Scientist: How does a binder grip a surface where acidic side chains, which prefer water, lie among hydrophobic ones? That is the problem at this site on a SnoaL-like domain-containing protein from Betaproteobacteria.

The target sequence is: MNLMVTIPQHGKAGELHDMRTFLADVDQFFVIEAWRVQVEECLGEGALSIEKRSGADATMSDREFRAAYEGIYQTIDGSFVGMQGGVQKCSLLAVDSTCWEISGSVEFERHMVSRYGSWPTTR

The starting nanobody is: QVQLQESGGGLVQAGGSLRLSCAASGNNSRIYGMGWYRQAPGKEREFVAAILDNGSTHYADSVKGRFTISRDNAKNTVYLQMNSLKPEDTAVYYCASSSRGYWGQGTQVTVSS

Predicted starting complex, target first:
Amino acid sequence: MNLMVTIPQHGKAGELHDMRTFLADVDQFFVIEAWRVQVEECLGEGALSIEKRSGADATMSDREFRAAYEGIYQTIDGSFVGMQGGVQKCSLLAVDSTCWEISGSVEFERHMVSRYGSWPTTR
Amino acid sequence: QVQLQESGGGLVQAGGSLRLSCAASGNNSRIYGMGWYRQAPGKEREFVAAILDNGSTHYADSVKGRFTISRDNAKNTVYLQMNSLKPEDTAVYYCASSSRGYWGQGTQVTVSS
Repeated sequence: MNLMVTIPQHGKAGELHDMRTFLADVDQFFVIEAWRVQVEECLGEGALSIEKRSGADATMSDREFRAAYEGIYQTIDGSFVGMQGGVQKCSLLAVDSTCWEISGSVEFERHMVSRYGSWPTTR
Repeated sequence: QVQLQESGGGLVQAGGSLRLSCAASGNNSRIYGMGWYRQAPGKEREFVAAILDNGSTHYADSVKGRFTISRDNAKNTVYLQMNSLKPEDTAVYYCASSSRGYWGQGTQVTVSS
């Protein structure tokens, strides 16, 4: 009964994990044709352009999304829903530059926790 | 909300240097990633440099090698050291903690030939 997983945005050595990092992981499990993107706050060369697209149904092709996010270095708050054939396959939500709430298949979710750890960290 | 105050702008001859400062204050004690943006008359605001919360730095191609961004966490202040200034660097410079909010007033940099 896996509903979603939560992983840290920062690794133990201070690595920053963002959509640029996760796209390789997504590619292992899904064929994504389009993304629904809602970014409230981010930093990068494309930040102002992404901001202009937020607040609408900002659906873009996978190619367009990858191009737009090349220049984004950190997502503070944002939602990324990967779709194939109009069907949601995965969802990644950045929360206050602290963690990512991630859902998709059980296999994808287990992979993400195995690779990036759980949030909050093991107590 | 964090309040940001830019300072350090001015008039300088081409080839000169300036150091901009961005002091953060307010009810948010956590400092996130910070960026510098600039806007020249008649142009859209553009990215200059960012320092992320993990300390890594990023620069626009037009300033790489000439500008250096740094942060003093004890002072809640981010700096932009600008060397080898060109007339094309003339703009109002803004610091921001995100793409949407917490913009400062800006500080004018004018580079004369």

Colleague: Every structure and outcome here is predicted, with no measurements behind it. Numbering runs sequentially along each chain, without an antibody scheme.

In the starting model, the binder's CDR1 loop meets target D96 through R30 and Y32. CDR2 contacts target H10, G14, Y73 and Q74, while CDR3 lies along the target strand from E40 to L43. Each variant is built on and compared with the best design so far, the template.

Scientist: With S98→T in CDR3, is binding tightened or loosened?

Colleague: Greatly loosened, by the look of the prediction. Binder S98 rests against target E41, but with threonine no reliable complex emerges. Threonine keeps the hydroxyl and adds just a methyl group, so space may be tight, or the loop may resist a branched residue.

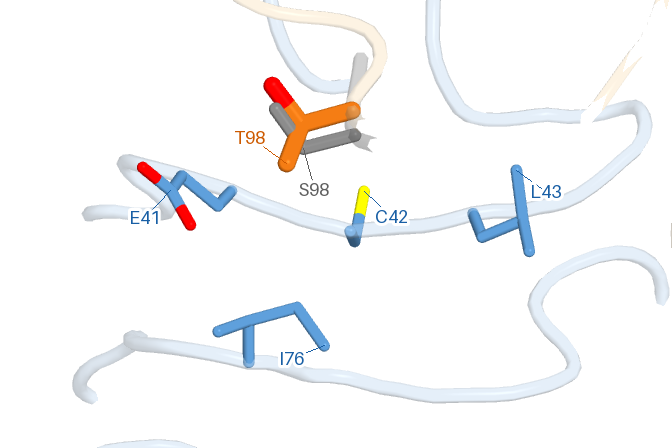
Binder S98→T beside target E41, C42, L43 and I76, with the old side chain gray, the new one orange and target residues blue. Dashes in these pictures mark polar contacts in a single prediction; a bond that most other predictions lack is treated as absent in the text.

Scientist: Does the S98→Q variant bind more tightly or more loosely than the template?

Colleague: Far more loosely, the model says, and it finds no convincing placement. Glutamine is polar and unbranched near the backbone, so size seems a better explanation than branching alone.

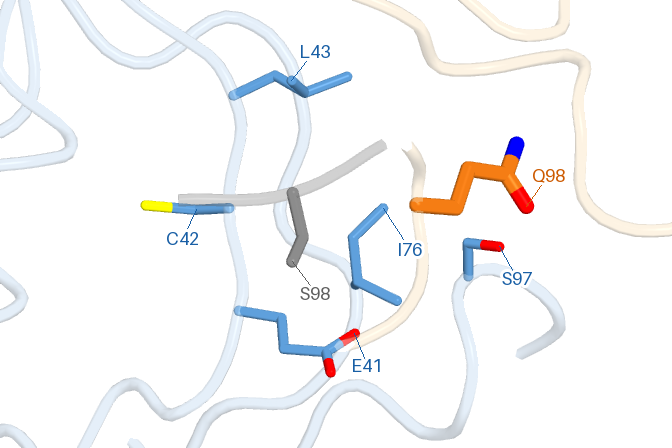
S98→Q laid onto the earlier design's pose, near target E41, C42, L43 and I76.

Scientist: True or false: Y32→R + G35→R + S97→L makes it a weaker binder.

Colleague: True, it is predicted to be much weaker. Binder Y32 hydrogen-bonds to target D96 in the template, while binder G35 and S97 graze target L43. The variant has no dependable pose. Two bulky replacements may crowd that leucine, though no single swap can be blamed.

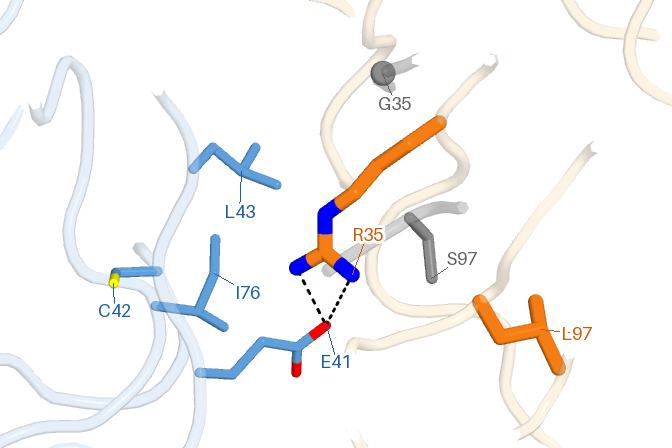
G35→R and S97→L with target E41, C42, L43 and I76.

Scientist: Does Y102→K bind less or more avidly?

Colleague: About equally avidly, as computed, so the template stays. Binder Y102 in CDR3 only brushes target E41, and lysine finds no lasting partner. Binder Y32 also stops resting on target D96. Positive charge without a contact seems to offer little.

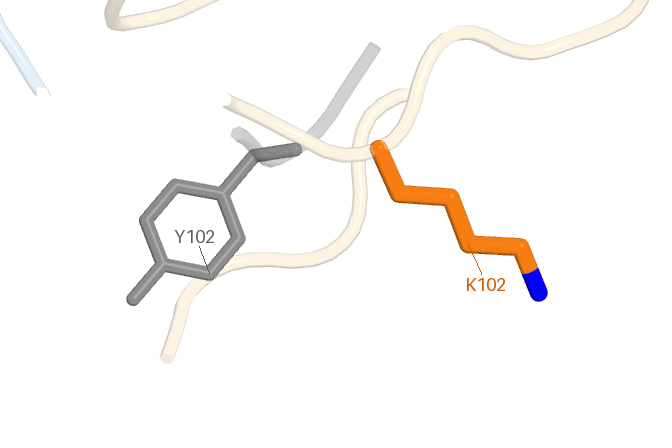
Y102→K with the old binder laid onto the new pose and no target residue close enough to draw.

Scientist: What's the binding outcome of D53→H in CDR2?

Colleague: A large predicted reduction. Binder D53 hydrogen-bonds to target H10 and Q74, whereas histidine merely leans on H10. Binder R30 also loses hydrogen bonds to target S97 and the D96 backbone. New contacts appear, from binder Y37 and A50 to target L43 and from the binder's G33 backbone to target Q74, but they apparently cannot replace the lost polar network.

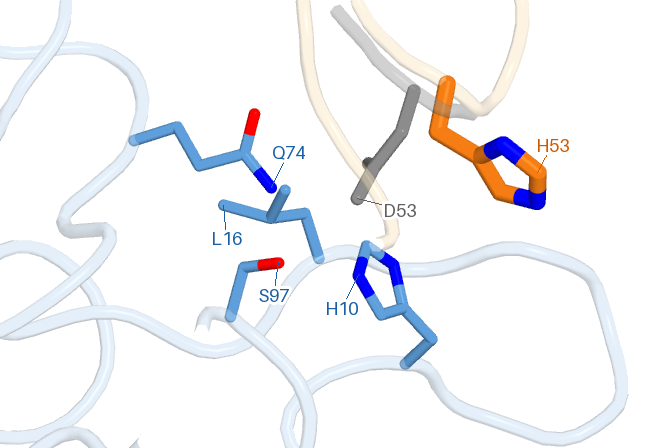
D53→H among target H10, L16, Q74 and S97.

Scientist: Does R30→Q + S97→N + S99→K tighten or loosen binding?

Colleague: It loosens it sharply in the prediction. In the template, binder R30 forms a salt bridge with target D96, binder S97 skims target L43, and binder S99 pairs backbones with target C42. Glutamine cannot keep that salt bridge, which may contribute, but the variant's placement is too uncertain to tell.

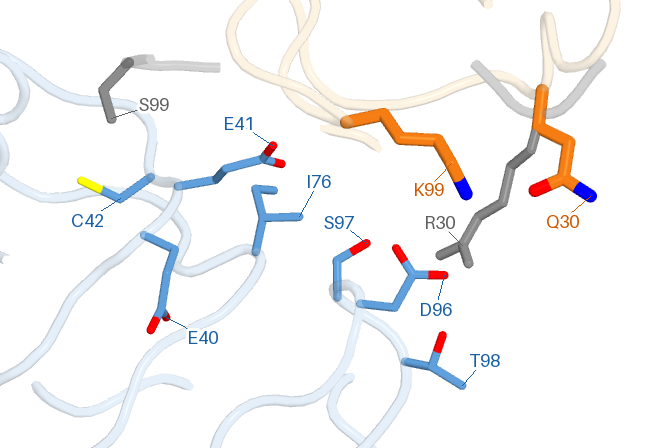
S99→K and R30→Q laid onto the earlier pose, with target E40, C42, D96 and S97.

Scientist: Is the target held more tightly or more loosely with L52→M + S98→D + S99→D?

Colleague: Much more loosely, as modelled, with no settled arrangement. Binder L52 normally lies against target Y73 and Q74. Besides altering that fit, the variant puts two carboxylates in the loop facing target E40 and E41, so repulsion is plausible.

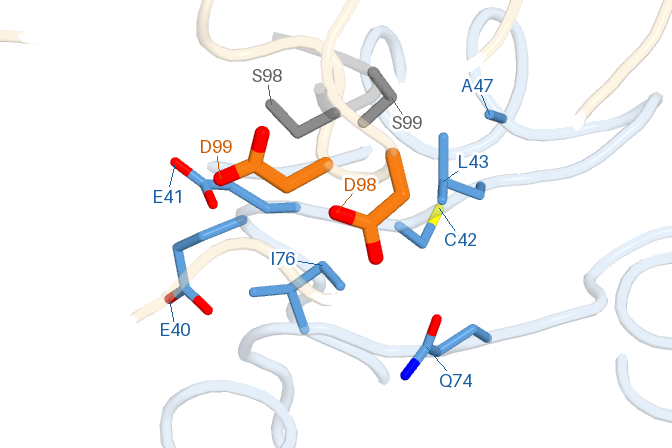
S99→D and S98→D laid onto the earlier pose, near target E40, E41, C42 and A47.

Scientist: True or false: N28→T + Y32→K + S98→V weakens binding.

Colleague: True, predicted binding falls steeply, and no trustworthy complex remains. Binder N28 has no stable contact to lose. The other swaps remove the ring beside target D96 and again enlarge binder position 98, and either could be costly.

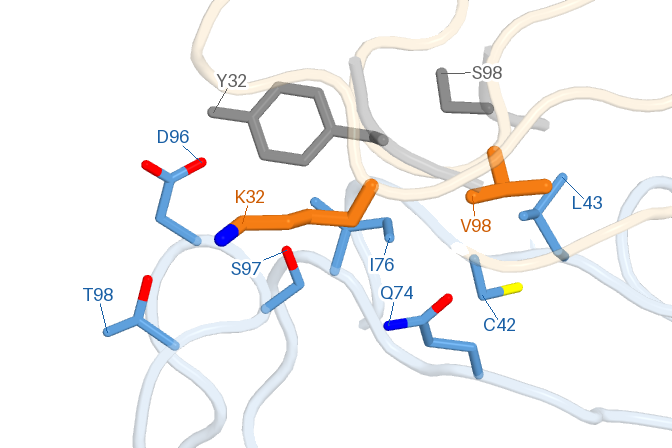
S98→V and Y32→K laid onto the earlier pose, with target C42, L43, I76 and D96.

Scientist: Is binding less or more avid with M34→L in CDR1?

Colleague: Far less avid, by prediction. Binder M34 hardly reaches target L43, so contacts don't explain why the variant lacks a reliable pose. This residue usually points into a nanobody's core, and leucine may disturb the support under the loop.

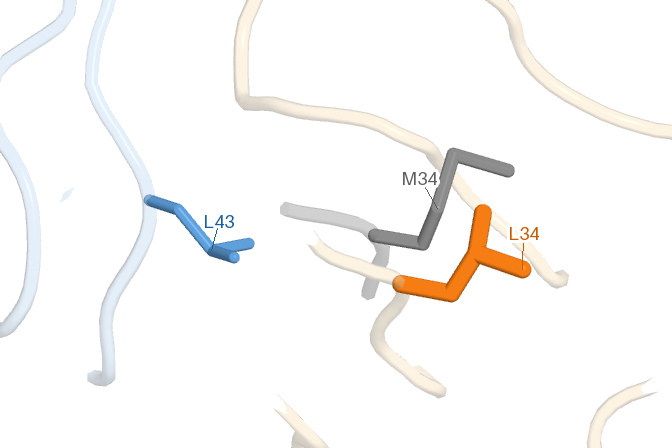
M34→L beside target L43.

Scientist: What does G33→D + L52→Q + H58→K do to binding?

Colleague: It brings a large computed reduction, with no clear docking position. In the template, binder G33 sits lightly against target L43 and Q74, while binder L52 and H58 cover target Y73. Charged and polar replacements probably suit this partly hydrophobic patch poorly.

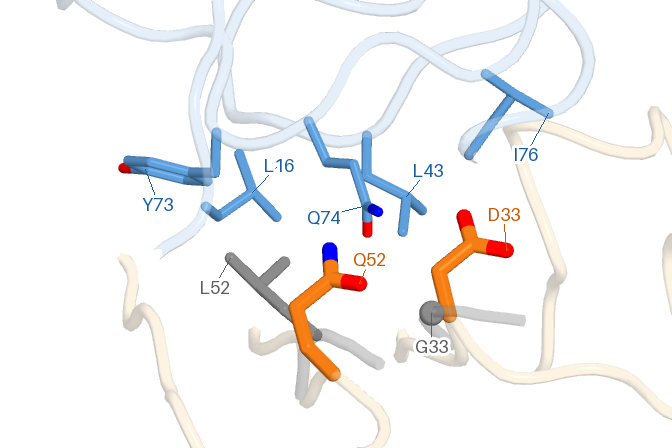
L52→Q and G33→D laid onto the earlier pose, near target L43, Y73 and Q74.

Scientist: With S98→R, is binding tightened or loosened?

Colleague: Loosened a great deal, the prediction suggests. Arginine could in principle pair with target E41, which the serine touches, yet no credible complex forms. Every replacement tried here is larger than serine, so limited room would fit them all.

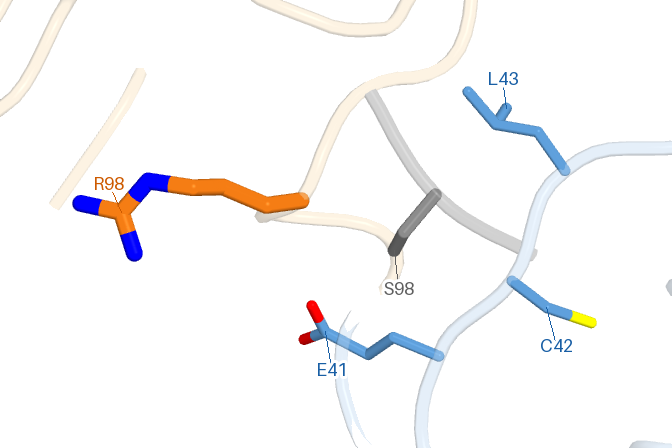
S98→R laid onto the earlier pose, beside target E41, C42 and L43.

Scientist: Does Y32→N + G35→N + N54→Y bind more tightly or more loosely than the template?

Colleague: More tightly, as modelled, and it becomes the template. Where glycine offered almost nothing, binder N35 hydrogen-bonds to the backbone of target C42 and G44 and nestles against L43. Binder N32 keeps a hydrogen bond to target D96 and touches I76. Binder Y54 trades a bond to the target's G14 backbone for contact with H10, and binder R30 loses some hydrogen bonding. An amide suits exposed backbone because it both donates and accepts hydrogen bonds, but the three swaps share the credit.

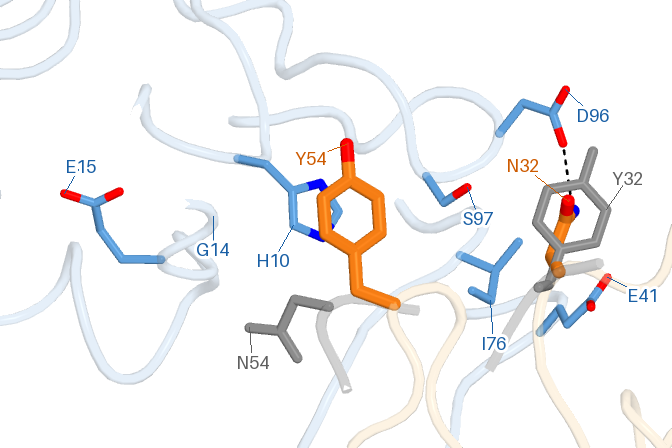
Y32→N and N54→Y with target H10, G14, I76 and D96.

Scientist: True or false: G33→K + L52→I + S99→T makes binding weaker.

Colleague: True, it is expected to be far weaker, and its placement is unresolved. In this template, binder G33 and L52 both adjoin target L43, and binder S99 hydrogen-bonds to target E51. Lysine may not fit in glycine's space, or the two residues branched near the backbone may distort their loops.

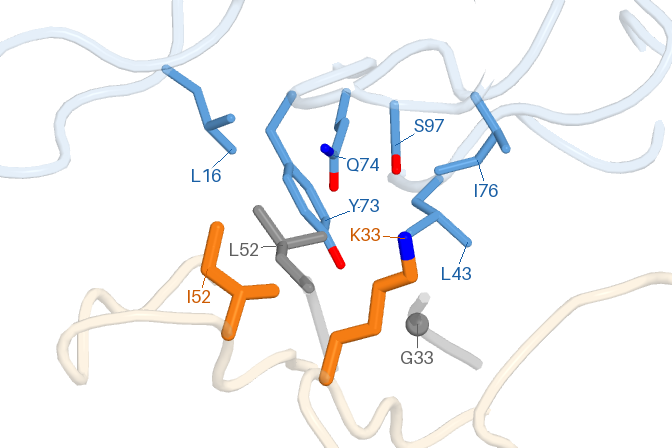
L52→I and G33→K near target L16, L43, Y73 and Q74.

Scientist: Does N32→Y bind less or more avidly?

Colleague: More avidly in the prediction, so it is carried forward. Both residues hydrogen-bond to target D96 and touch I76, but tyrosine also lies against target D96 and S97. Binder S97 gains a backbone pairing with target C42 too. The ring probably fills the space better, and the earlier gain evidently did not need asparagine at binder position 32.

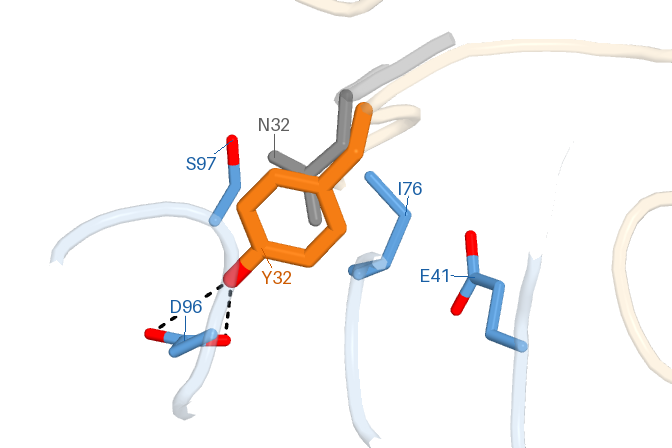
N32→Y among target E41, I76, D96 and S97.

Scientist: What's the outcome of N35→G + S97→R + S99→A?

Colleague: A reduction in predicted binding. Binder R97 forms a salt bridge with target E41 but lacks the serine's backbone bond to C42. Binder A99 contacts target A47, L48 and E51, and binder R30 regains bonds to target D96. Meanwhile, glycine gives up the asparagine's bonds to target C42 and G44. Losing that hold on the backbone may outweigh the gains.

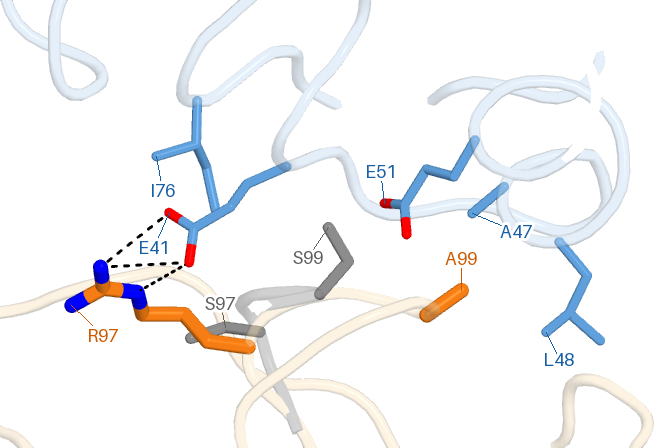
S99→A and S97→R with the old binder laid onto the new pose, near target E41, A47, L48 and E51.

Scientist: Is binding tightened or loosened by L52→F + S99→K + R100→Y?

Colleague: Markedly loosened, going by the model, which offers no secure pose. Tyrosine cannot keep binder R100's salt bridge with target E40, and phenylalanine may overfill binder L52's place against target L43, Y73 and Q74. Binder S99 has only glancing contacts, and the lysine's share is unclear.

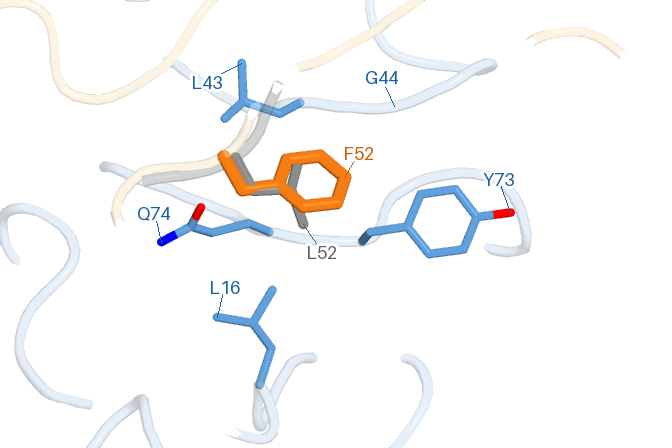
L52→F beside target L16, L43, Y73 and Q74.

Scientist: Does Y54→N + S97→R + S99→A hold the target more tightly or more loosely?

Colleague: More tightly, by prediction, making it the new template. Binder N54 exchanges the tyrosine's contact with target H10 for a bond to the G14 backbone and contact with L16. Binder R97 keeps the backbone pairing with target C42 and stretches across E41 and I76. Binder A99 settles on target V39 and pairs backbones with E40, both of which serine only grazed.

The same two CDR3 swaps fare worse alongside binder G35 and Y54, so their surroundings seem to matter. Here the loop appears to line up along the target strand.

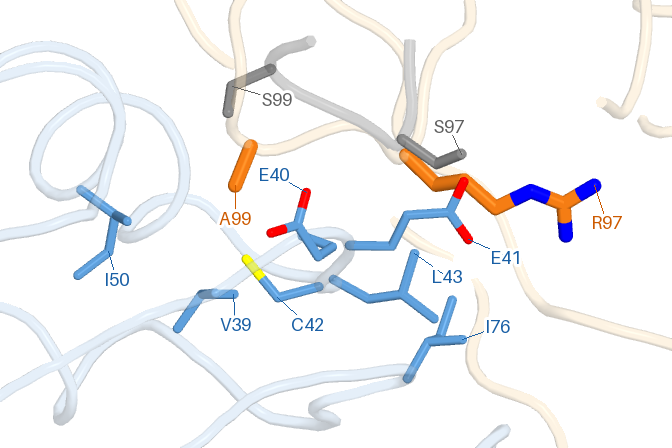
S99→A and S97→R with target V39, E40, E41, C42 and I76.

Scientist: True or false: R30→D + G33→L + M34→L weakens binding.

Colleague: True, and severely, as computed. Binder R30 and M34 had only faint contacts, and their replacements hold none steadily. Binder L33 presses on target L43 and I76, while binder R97 loses its backbone bond to target C42. The added bulk may wedge the partners apart, but M34→L is damaging alone in the starting design and could contribute here.

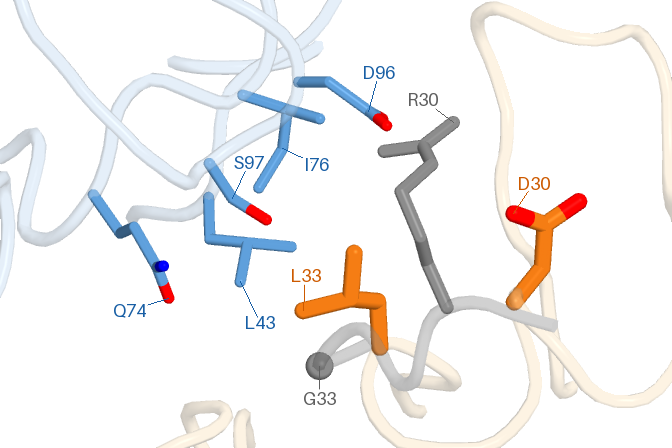
G33→L and R30→D with target L43, I76, D96 and S97.

Scientist: Which design comes out best overall?

Colleague: The one carrying G35→N + S97→R + S99→A, with binder Y32 and N54 restored. It is predicted to bind far better than the start, with a confidently modelled interface.

Its sequence is: QVQLQESGGGLVQAGGSLRLSCAASGNNSRIYGMNWYRQAPGKEREFVAAILDNGSTHYADSVKGRFTISRDNAKNTVYLQMNSLKPEDTAVYYCARSARGYWGQGTQVTVSS

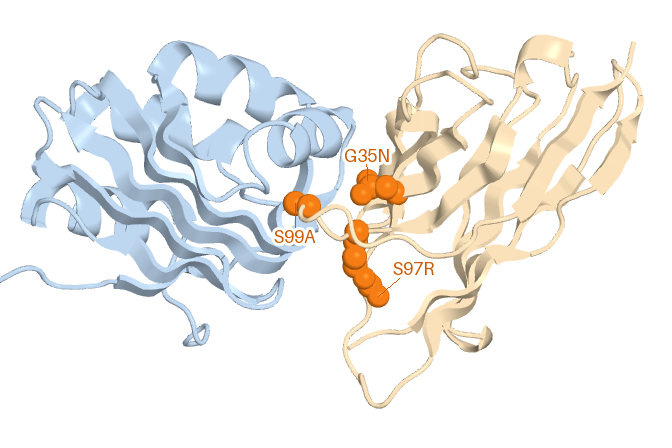
The whole final complex, with the target pale blue, the binder pale orange and side chains that differ from the start as orange spheres.

Scientist: So what does this target want from a binder?

Colleague: The predictions favor hydrogen bonds to the target backbone from V39 to G44. Binder N35 supplies a short amide, while R97 and the small A99 pair through their own backbones, although none of these swaps is tested alone. Around that core, they favor tyrosine at binder 32 against target I76 and D96, and aspartate at binder 53 beside target H10 and Q74. The best design also keeps hydrophobic binder L52 against target L16, L43 and Y73, and the amide of binder N54 at target G14.

Charges appear to need specific partners: binder R100 pairs with target E40 and D57, and the binder's framework R45 and E44 pair with target E51 and K52, respectively. Aromatics complete the surface, with binder Y37 and W103 on target L48, binder F47 on target G44 and E45, and binder H58 on target Y73.

On the binder, the predictions argue against enlarging S98, or placing leucine at 34 or histidine at 53. Less certainly, since those swaps come in groups, they favor keeping G33 and L52 and leaving acidic residues out of the CDR3 stretch that faces the target's glutamates.